# Substitutions in a minibinder against cytochrome C4

The starting design is a 90-residue minibinder that rests its second and third helices against helices and loops of cytochrome C4.

Target sequence: MSILKLSAVFWLLPFAAQAQNSNIPPQATNCVSCHSSDGNPLVAGVPILSGQRALYLESALRSYREGRRTGGSADVMQTYTKDLTDEDIKEIAAWFAAN

Starting design: SIMVRRQALKVIRKHESLLKYVKANGPRFDYLVELIENAIAALERIYDDVKNNDLSDAQIQKQAEKVQQLGLFYKAMARAARIFIKKANQ

Structure prediction before any mutation:
């Protein structure tokens, strides 16, 4: 008699657990200002990030942060990567690669 | 709708003000000028699309979201420009 009511409550628990936050990592919020939340930017000249491999994005982010890519719009990217930790870079790269 | 067009013009004026600031600091920042001009062009296309087409409510909402995104782009570019120009003037 009460088992179906427990099943309804159990349904609510999976919804709460499935409400795992797909929140943008804190450092990625600056990225989406230019690259958009889906990694497909609106401004010509801003690179598409959607669907790129995580290891490539990590390598590119490290290159910007460490000044190996400079000149032109690369300097904007250095501004937004210079304070990223290695862990931040992994999280950002994984998040955009999953798009 | 008229609200999306007004918002687009507001964001265009912000980008134009930033463009004047960046240009006043010399040609070494022309890479920023190009990005800011491309953002203005994107906003002008949104303005024209909303003005010249009979868009559904869902389509208008999508254009409004693009204008909001280009407002966020302005804030990011303004921050970068101020950092670079301040650093260059030391």
């Amino acid at each position: 008699m009460s088992i179906l009511k427990l099943s309804a409550v159990f349904w609510l628990l999976p919804f709460a657990a499935q409400a795992q936050n797909s929140n943008i990592p804190p450092q990625a919020t600056n990225c989406v200002s230019c690259h958009s939340s889906d990694g497909n930017p609106l401004v010509a000249g801003v690179p598409i990030l959607s669907g790129q491999r995580a290891l490539y994005l990590e390598s590119a982010l490290r290159s910007y942060r460490e000044g190996r890519r400079t000149g032109g719009s690369a300097d904007v990217m250095q501004t937004y990567t210079k304070d990223l930790t290695d862990e931040d870079i992994k999280e950002i790269a994984a998040w955009f690669a999953a798009n | 709708s008229i609200m999306v067009r007004r918002q687009a013009l507001k964001v265009i004026r912000k980008h134009e003000s930033l463009l004047k600031y960046v240009k006043a600091n010399g040609p070494r920042f022309d890479y920023l000028v190009e990005l800011i001009e491309n953002a203005i062009a994107a906003l002008e296309r949104i303005y024209d699309d909303v003005k010249n087409n009979d868009l559904s409510d869902a389509q208008i909402q999508k254009q409004a979201e693009k204008v909001q995104q280009l407002g966020l782009f302005y804030k990011a570019m303004a921050r970068a420009a101020r950092i670079f120009i301040k650093k260059a003037n030391q």

The second helix lies along target V43 to G45 and reaches target G72 and S73. The third runs from target L42, past target C34, to target V76 and Y80. Residues not marked as the target's belong to the binder. All structures and binding effects here are computed estimates that only experiments could confirm.

## Trial 1: L to Y at position 70, A to S at position 80

Problem: In the third helix, L70 rests against target L42, while A80 grazes target V76 and Y80. What do two hydroxyl groups do here?

Solution: Predicted affinity falls. Y70 hydrogen-bonds to the backbone of target L42, and S80 to target Y80, but A39 and R79 lose their packing. The new bonds may not repay that loss.

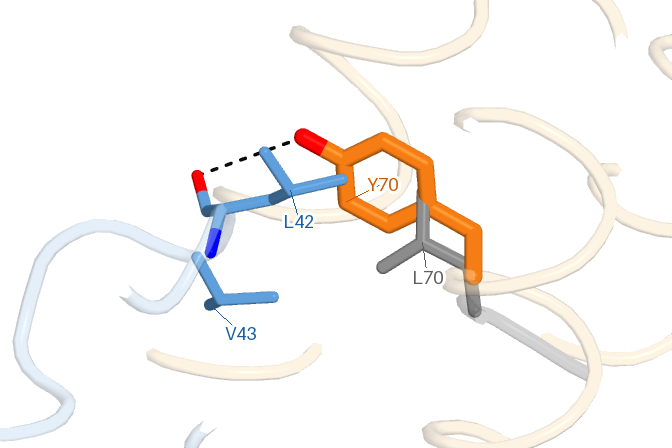
L to Y at position 70 beside target L42 and V43, with the old side chain gray, the new orange and target residues blue. These views use one predicted model apiece and draw its polar contacts as dashes; the text counts only contacts that most of the models share.

## Trial 2: V to L at position 4, A to L at position 80

Problem: V4, in the first helix, has no lasting target contact, and A80 only brushes target V76 and Y80. How do leucines compare?

Solution: Predicted affinity rises, making this the running best. L80 packs against target V76, T79 and Y80, although R79 loses its packing. Since L4 stays off the interface, added nonpolar burial at position 80 is the likelier cause.

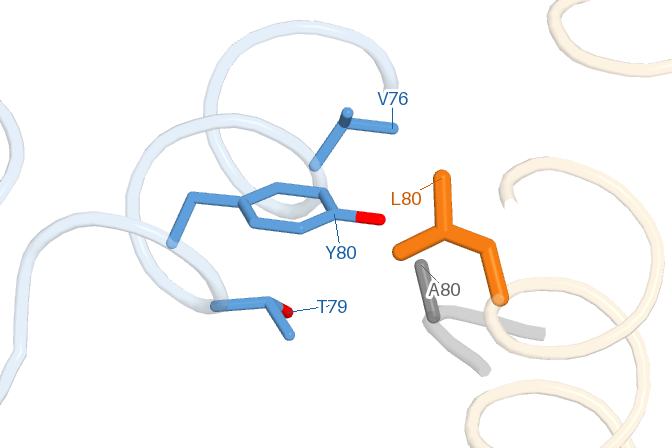
A to L at position 80, with target V76, T79 and Y80.

## Trial 3: N to D at position 38, F to L at position 73

Problem: N38, in the second helix, hydrogen-bonds to the backbone of target A44. F73, in the third, contacts target C34, V43 and V46. What follows from replacing both?

Solution: Predicted affinity falls sharply. D38 lacks the backbone bond, L73 misses target V46, and A39 leaves target V43. Leucine may underfill this hydrophobic patch, though the two effects are not separated.

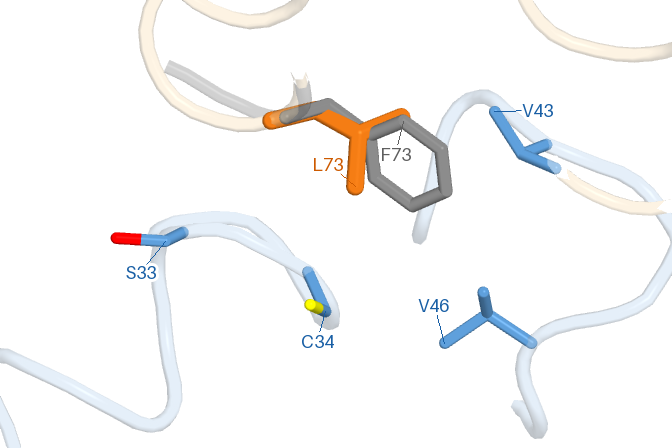
F to L at position 73, with target C34, V43 and V46.

## Trial 4: L to N at position 72, F to L at position 84

Problem: Along the third helix, L72 skims target S33 and F84 lies against target D75 and V76. How does the design respond?

Solution: Its predicted affinity falls. N72 and L84 make only glancing contacts, and F73 loses target V46. New contacts from A76 and I83 apparently cannot replace the aromatic packing.

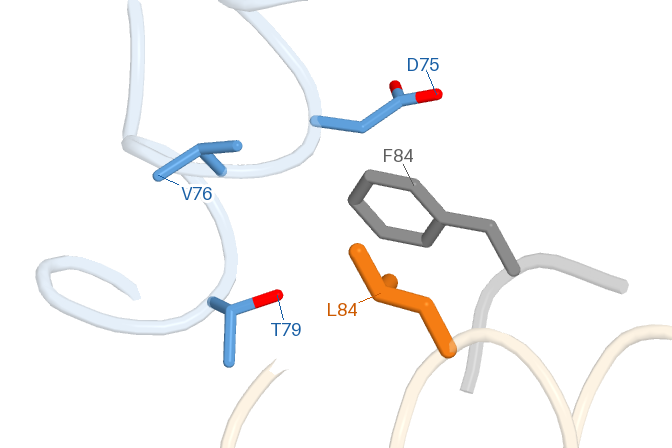
F to L at position 84, with target D75, V76 and T79.

## Trial 5: Y to R at position 31, A to L at position 76

Problem: Y31, in the second helix, covers target G72 and V76. A76, in the third, just reaches target S33, C34 and Y80. What do added charge and bulk bring?

Solution: Predicted affinity falls. L76 packs against target N30, S33, C34 and Y80, but R31 keeps only target G72. L35 loses its packing, and Q69 trades two backbone bonds for a bond to target S36. These losses probably outweigh the gains.

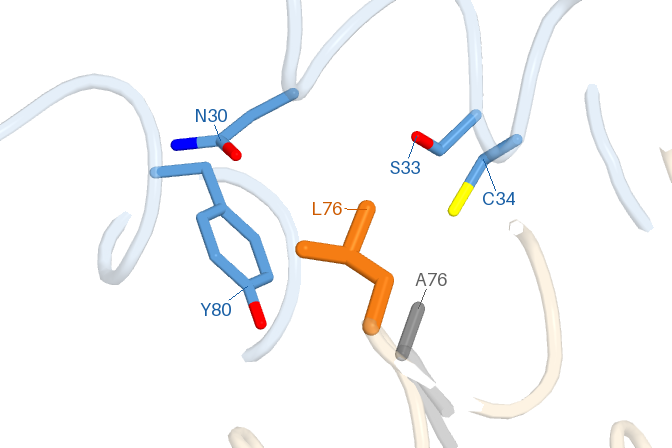
A to L at position 76, with target N30, S33, C34 and Y80.

## Trial 6: Q to V at position 69, F to Y at position 84

Problem: Q69, in the third helix, hydrogen-bonds to the backbone of target V32 and S33, while F84 meets target D75 and V76. What happens when one position loses polarity and the other gains it?

Solution: The result is a fall in predicted affinity. Y84 hydrogen-bonds to target D75, V76 and T79, but V69 only touches target L42. Losing glutamine's amide, which anchors it to the target backbone, is a plausible cause.

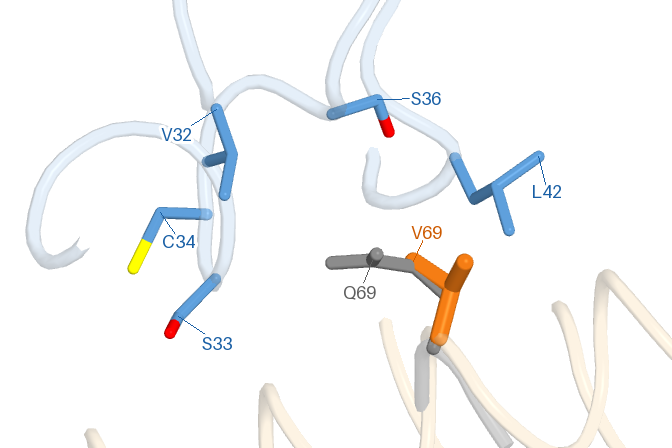
Q to V at position 69, with target V32, S33 and L42.

## Trial 7: N to H at position 38, K to R at position 66

Problem: N38 bonds to target A44, and K66, in the third helix, leans on target L42. Do other polar side chains change anything?

Solution: Predicted affinity holds about level, and neither substitution is kept. Both residues preserve the packing, though H38 lacks the hydrogen bond, suggesting that this bond is dispensable.

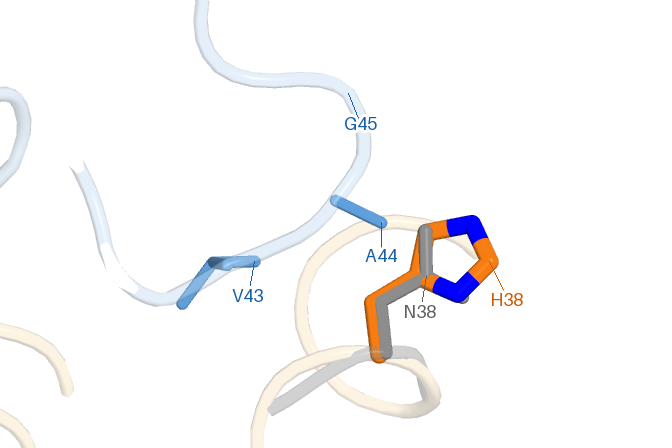
N to H at position 38, with target V43, A44 and G45.

## Trial 8: M to K at position 77, L to M at position 80

Problem: M77, in the third helix, grazes target C34, while L80 sits against target V76, T79 and Y80. How do lysine and methionine fare?

Solution: Predicted affinity falls. M80 keeps the same partners and K77 brushes target C34 and V76, so the contacts offer little explanation. Placing a charge beside nonpolar surface may be costly.

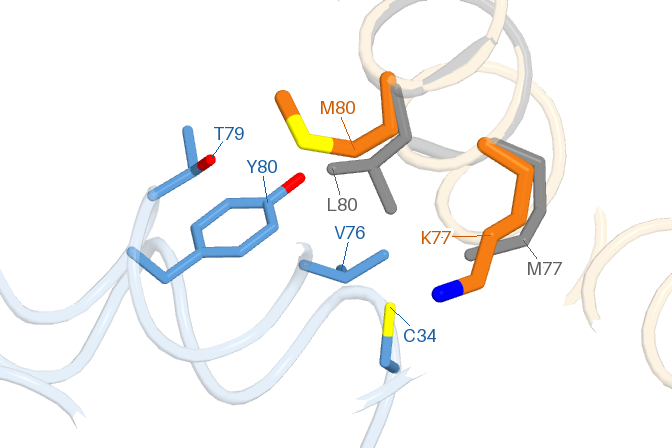
M to K at position 77 and L to M at position 80, old binder overlaid on the new pose, with target C34, V76 and Y80.

## Trial 9: N to S at position 38, K to L at position 66

Problem: N38 packs against and bonds to target A44, and K66 touches target L42. What comes of shortening one and neutralizing the other?

Solution: Predicted affinity falls. L66 still meets target L42, but S38 scarcely reaches the loop and A39 loses target V43. Either thinner packing or the missing charge could be responsible.

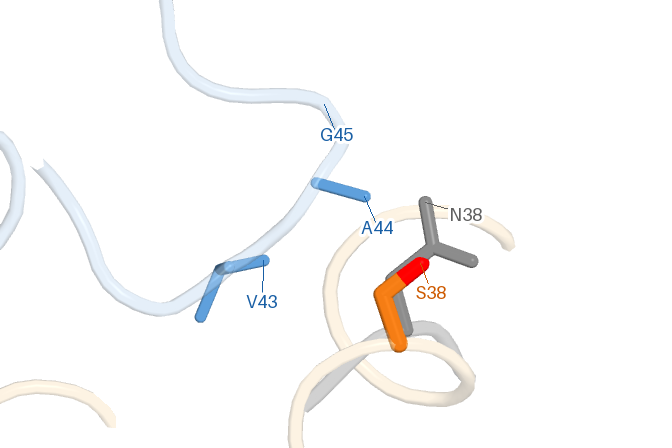
N to S at position 38, with target V43, A44 and G45.

## Trial 10: L to K at position 19, A to K at position 24

Problem: L19 and A24, in the first helix, make no steady contact with the target. Do lysines there matter?

Solution: Predicted affinity is essentially unchanged, and the running best stands. Neither lysine engages the target, which probably explains the tolerance.

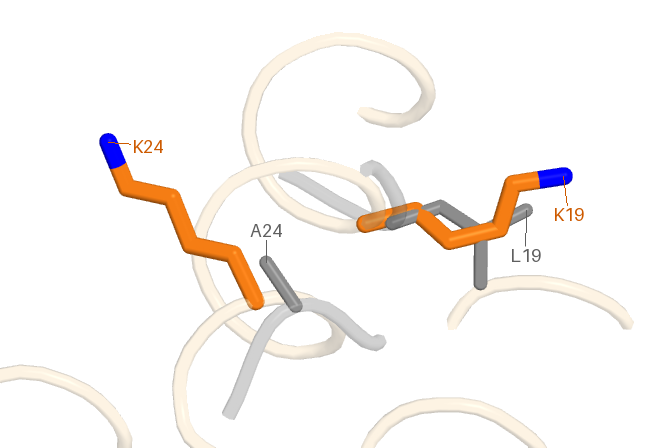
L to K at position 19 and A to K at position 24, with no target residue close enough to draw.

## Trial 11: R to V at position 79, F to N at position 84

Problem: In the third helix, R79 skims target Y80 and F84 rests on target D75 and V76. What do smaller residues do?

Solution: With these, predicted affinity falls. V79 has no lasting contact and N84 only grazes target T79, so lost coverage of this target helix is the likely reason.

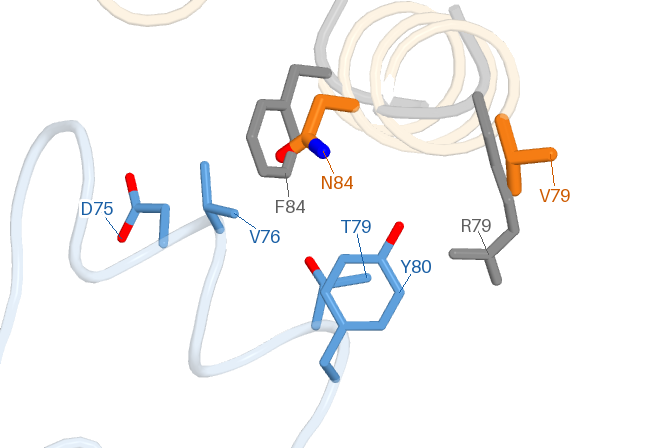
R to V at position 79 and F to N at position 84, with target D75, V76, T79 and Y80.

## Trial 12: Y to L at position 31, L to F at position 80

Problem: Y31 contacts target G72 and V76, and L80 contacts target V76, T79 and Y80. What if the aromatic ring changes places?

Solution: Predicted affinity falls steeply. L31 meets target G72 and S73, and F80 adds target D75, but positions 31 and 84 both lose target V76. Removing tyrosine's broad face, crowding F84, or both may be to blame.

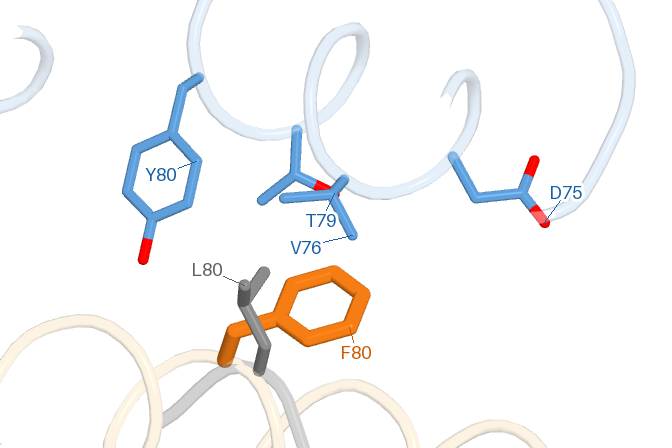
L to F at position 80, with target D75, V76, T79 and Y80.

## Trial 13: A to M at position 76, L to A at position 80

Problem: A76 lightly touches target S33, C34 and Y80, while L80 covers target V76, T79 and Y80. What happens when bulk shifts by one helical turn?

Solution: Predicted affinity rises, and both substitutions enter the running best. M76 packs against target N30, C34 and Y80, and its backbone hydrogen-bonds to that tyrosine. A80 retains target V76, and Q69 gains a bond to target S36. Flexible methionine seems to fill this space without dislodging its neighbors.

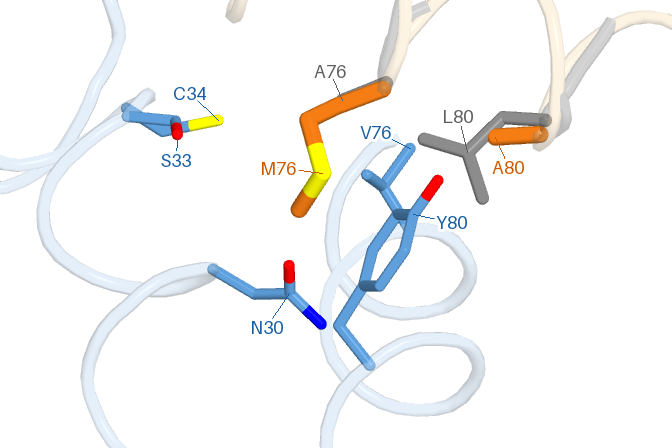
A to M at position 76 and L to A at position 80, old binder overlaid on the new pose, with target N30, C34, V76 and Y80.

## Trial 14: L to P at position 32, Q to I at position 68

Problem: L32, early in the second helix, brushes target V76, while Q68, in the third, has no steady contact. How do proline and isoleucine compare?

Solution: Predicted affinity barely moves, so neither is kept. P32 packs against target G72, S73 and V76, and D30 gains a backbone bond to target G72. Y31 loses its packing and Q69 its bond to target S36, so the changes may cancel.

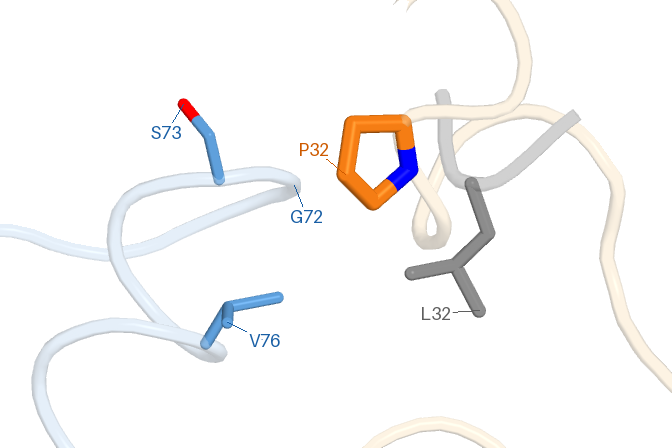
L to P at position 32, with target G72, S73 and V76.

## Trial 15: N to D at position 38, K to S at position 75

Problem: N38 bonds to target A44, and K75, in the third helix, stays off the interface. What does a more negative charge do?

Solution: Predicted affinity stays about the same, leaving the running best in place. D38 touches target A44 and bonds to the backbone of target G45, while S75 remains unengaged. This tolerance of aspartate points to position 73 as the main cause in trial 3.

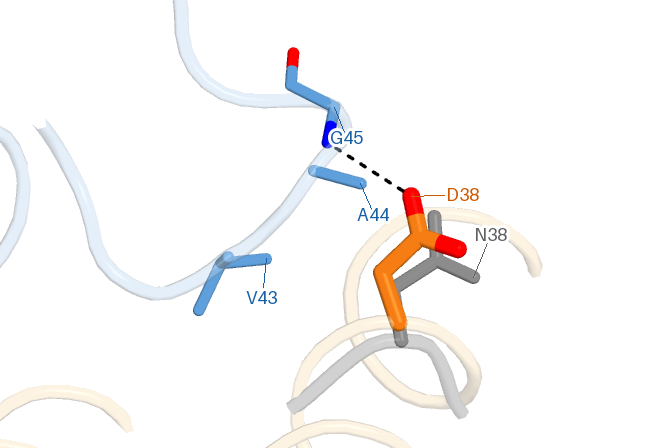
N to D at position 38, with target V43, A44 and G45.

## Trial 16: Y to L at position 31, K to M at position 66

Problem: Y31 lies over target G72 and S73, and K66 against target L42. How do two nonpolar replacements fare?

Solution: Predicted affinity falls a long way. M66 keeps target L42, but L31 holds only target G72, and Q69 stops packing against target S33. Both trials with L31 fall sharply, which implicates the lost tyrosine without isolating it.

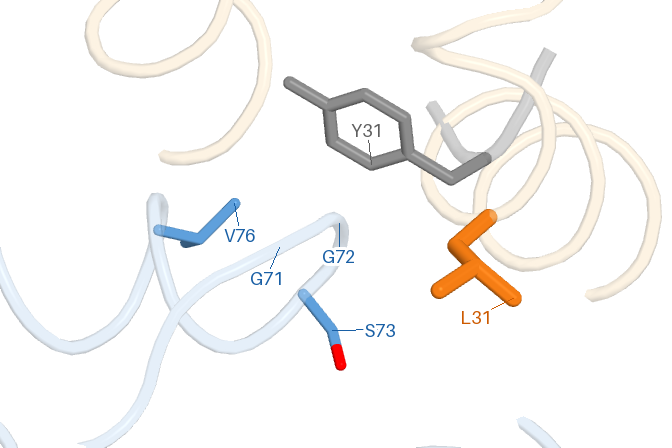
Y to L at position 31, with target G72, S73 and V76.

## The resulting design

The overall best comes from trial 13, with predicted affinity far above the start. It carries V to L at position 4 and A to M at position 76, with position 80 back to alanine.

Final design: SIMLRRQALKVIRKHESLLKYVKANGPRFDYLVELIENAIAALERIYDDVKNNDLSDAQIQKQAEKVQQLGLFYKMMARAARIFIKKANQ

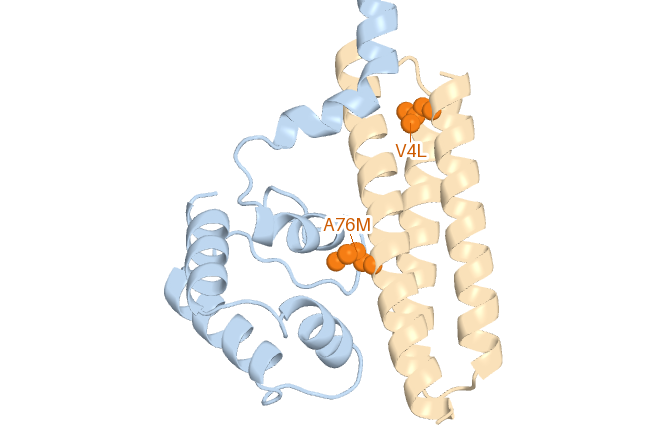
The final complex, with the target pale blue, the binder pale orange and side chains that differ from the start as orange spheres.

## What this target wants

The predictions favor aromatic side chains at three sites: Y31 over target G72 and S73, F73 among target C34, V43 and V46, and F84 against target D75 and V76. They also favor the amide of Q69 against the target backbone, and moderate nonpolar bulk beside target Y80, best supplied by M76 paired with a small A80. Position 38 accepts polar residues that still pack against target A44, and position 66 accepts lysine or arginine.

Because the substitutions come in pairs, individual lessons remain inferences. Still, the predictions argue against shrinking the aromatics, removing the amide at position 69, neutralizing position 66, charging position 77, or gaining hydrogen bonds at the expense of existing packing.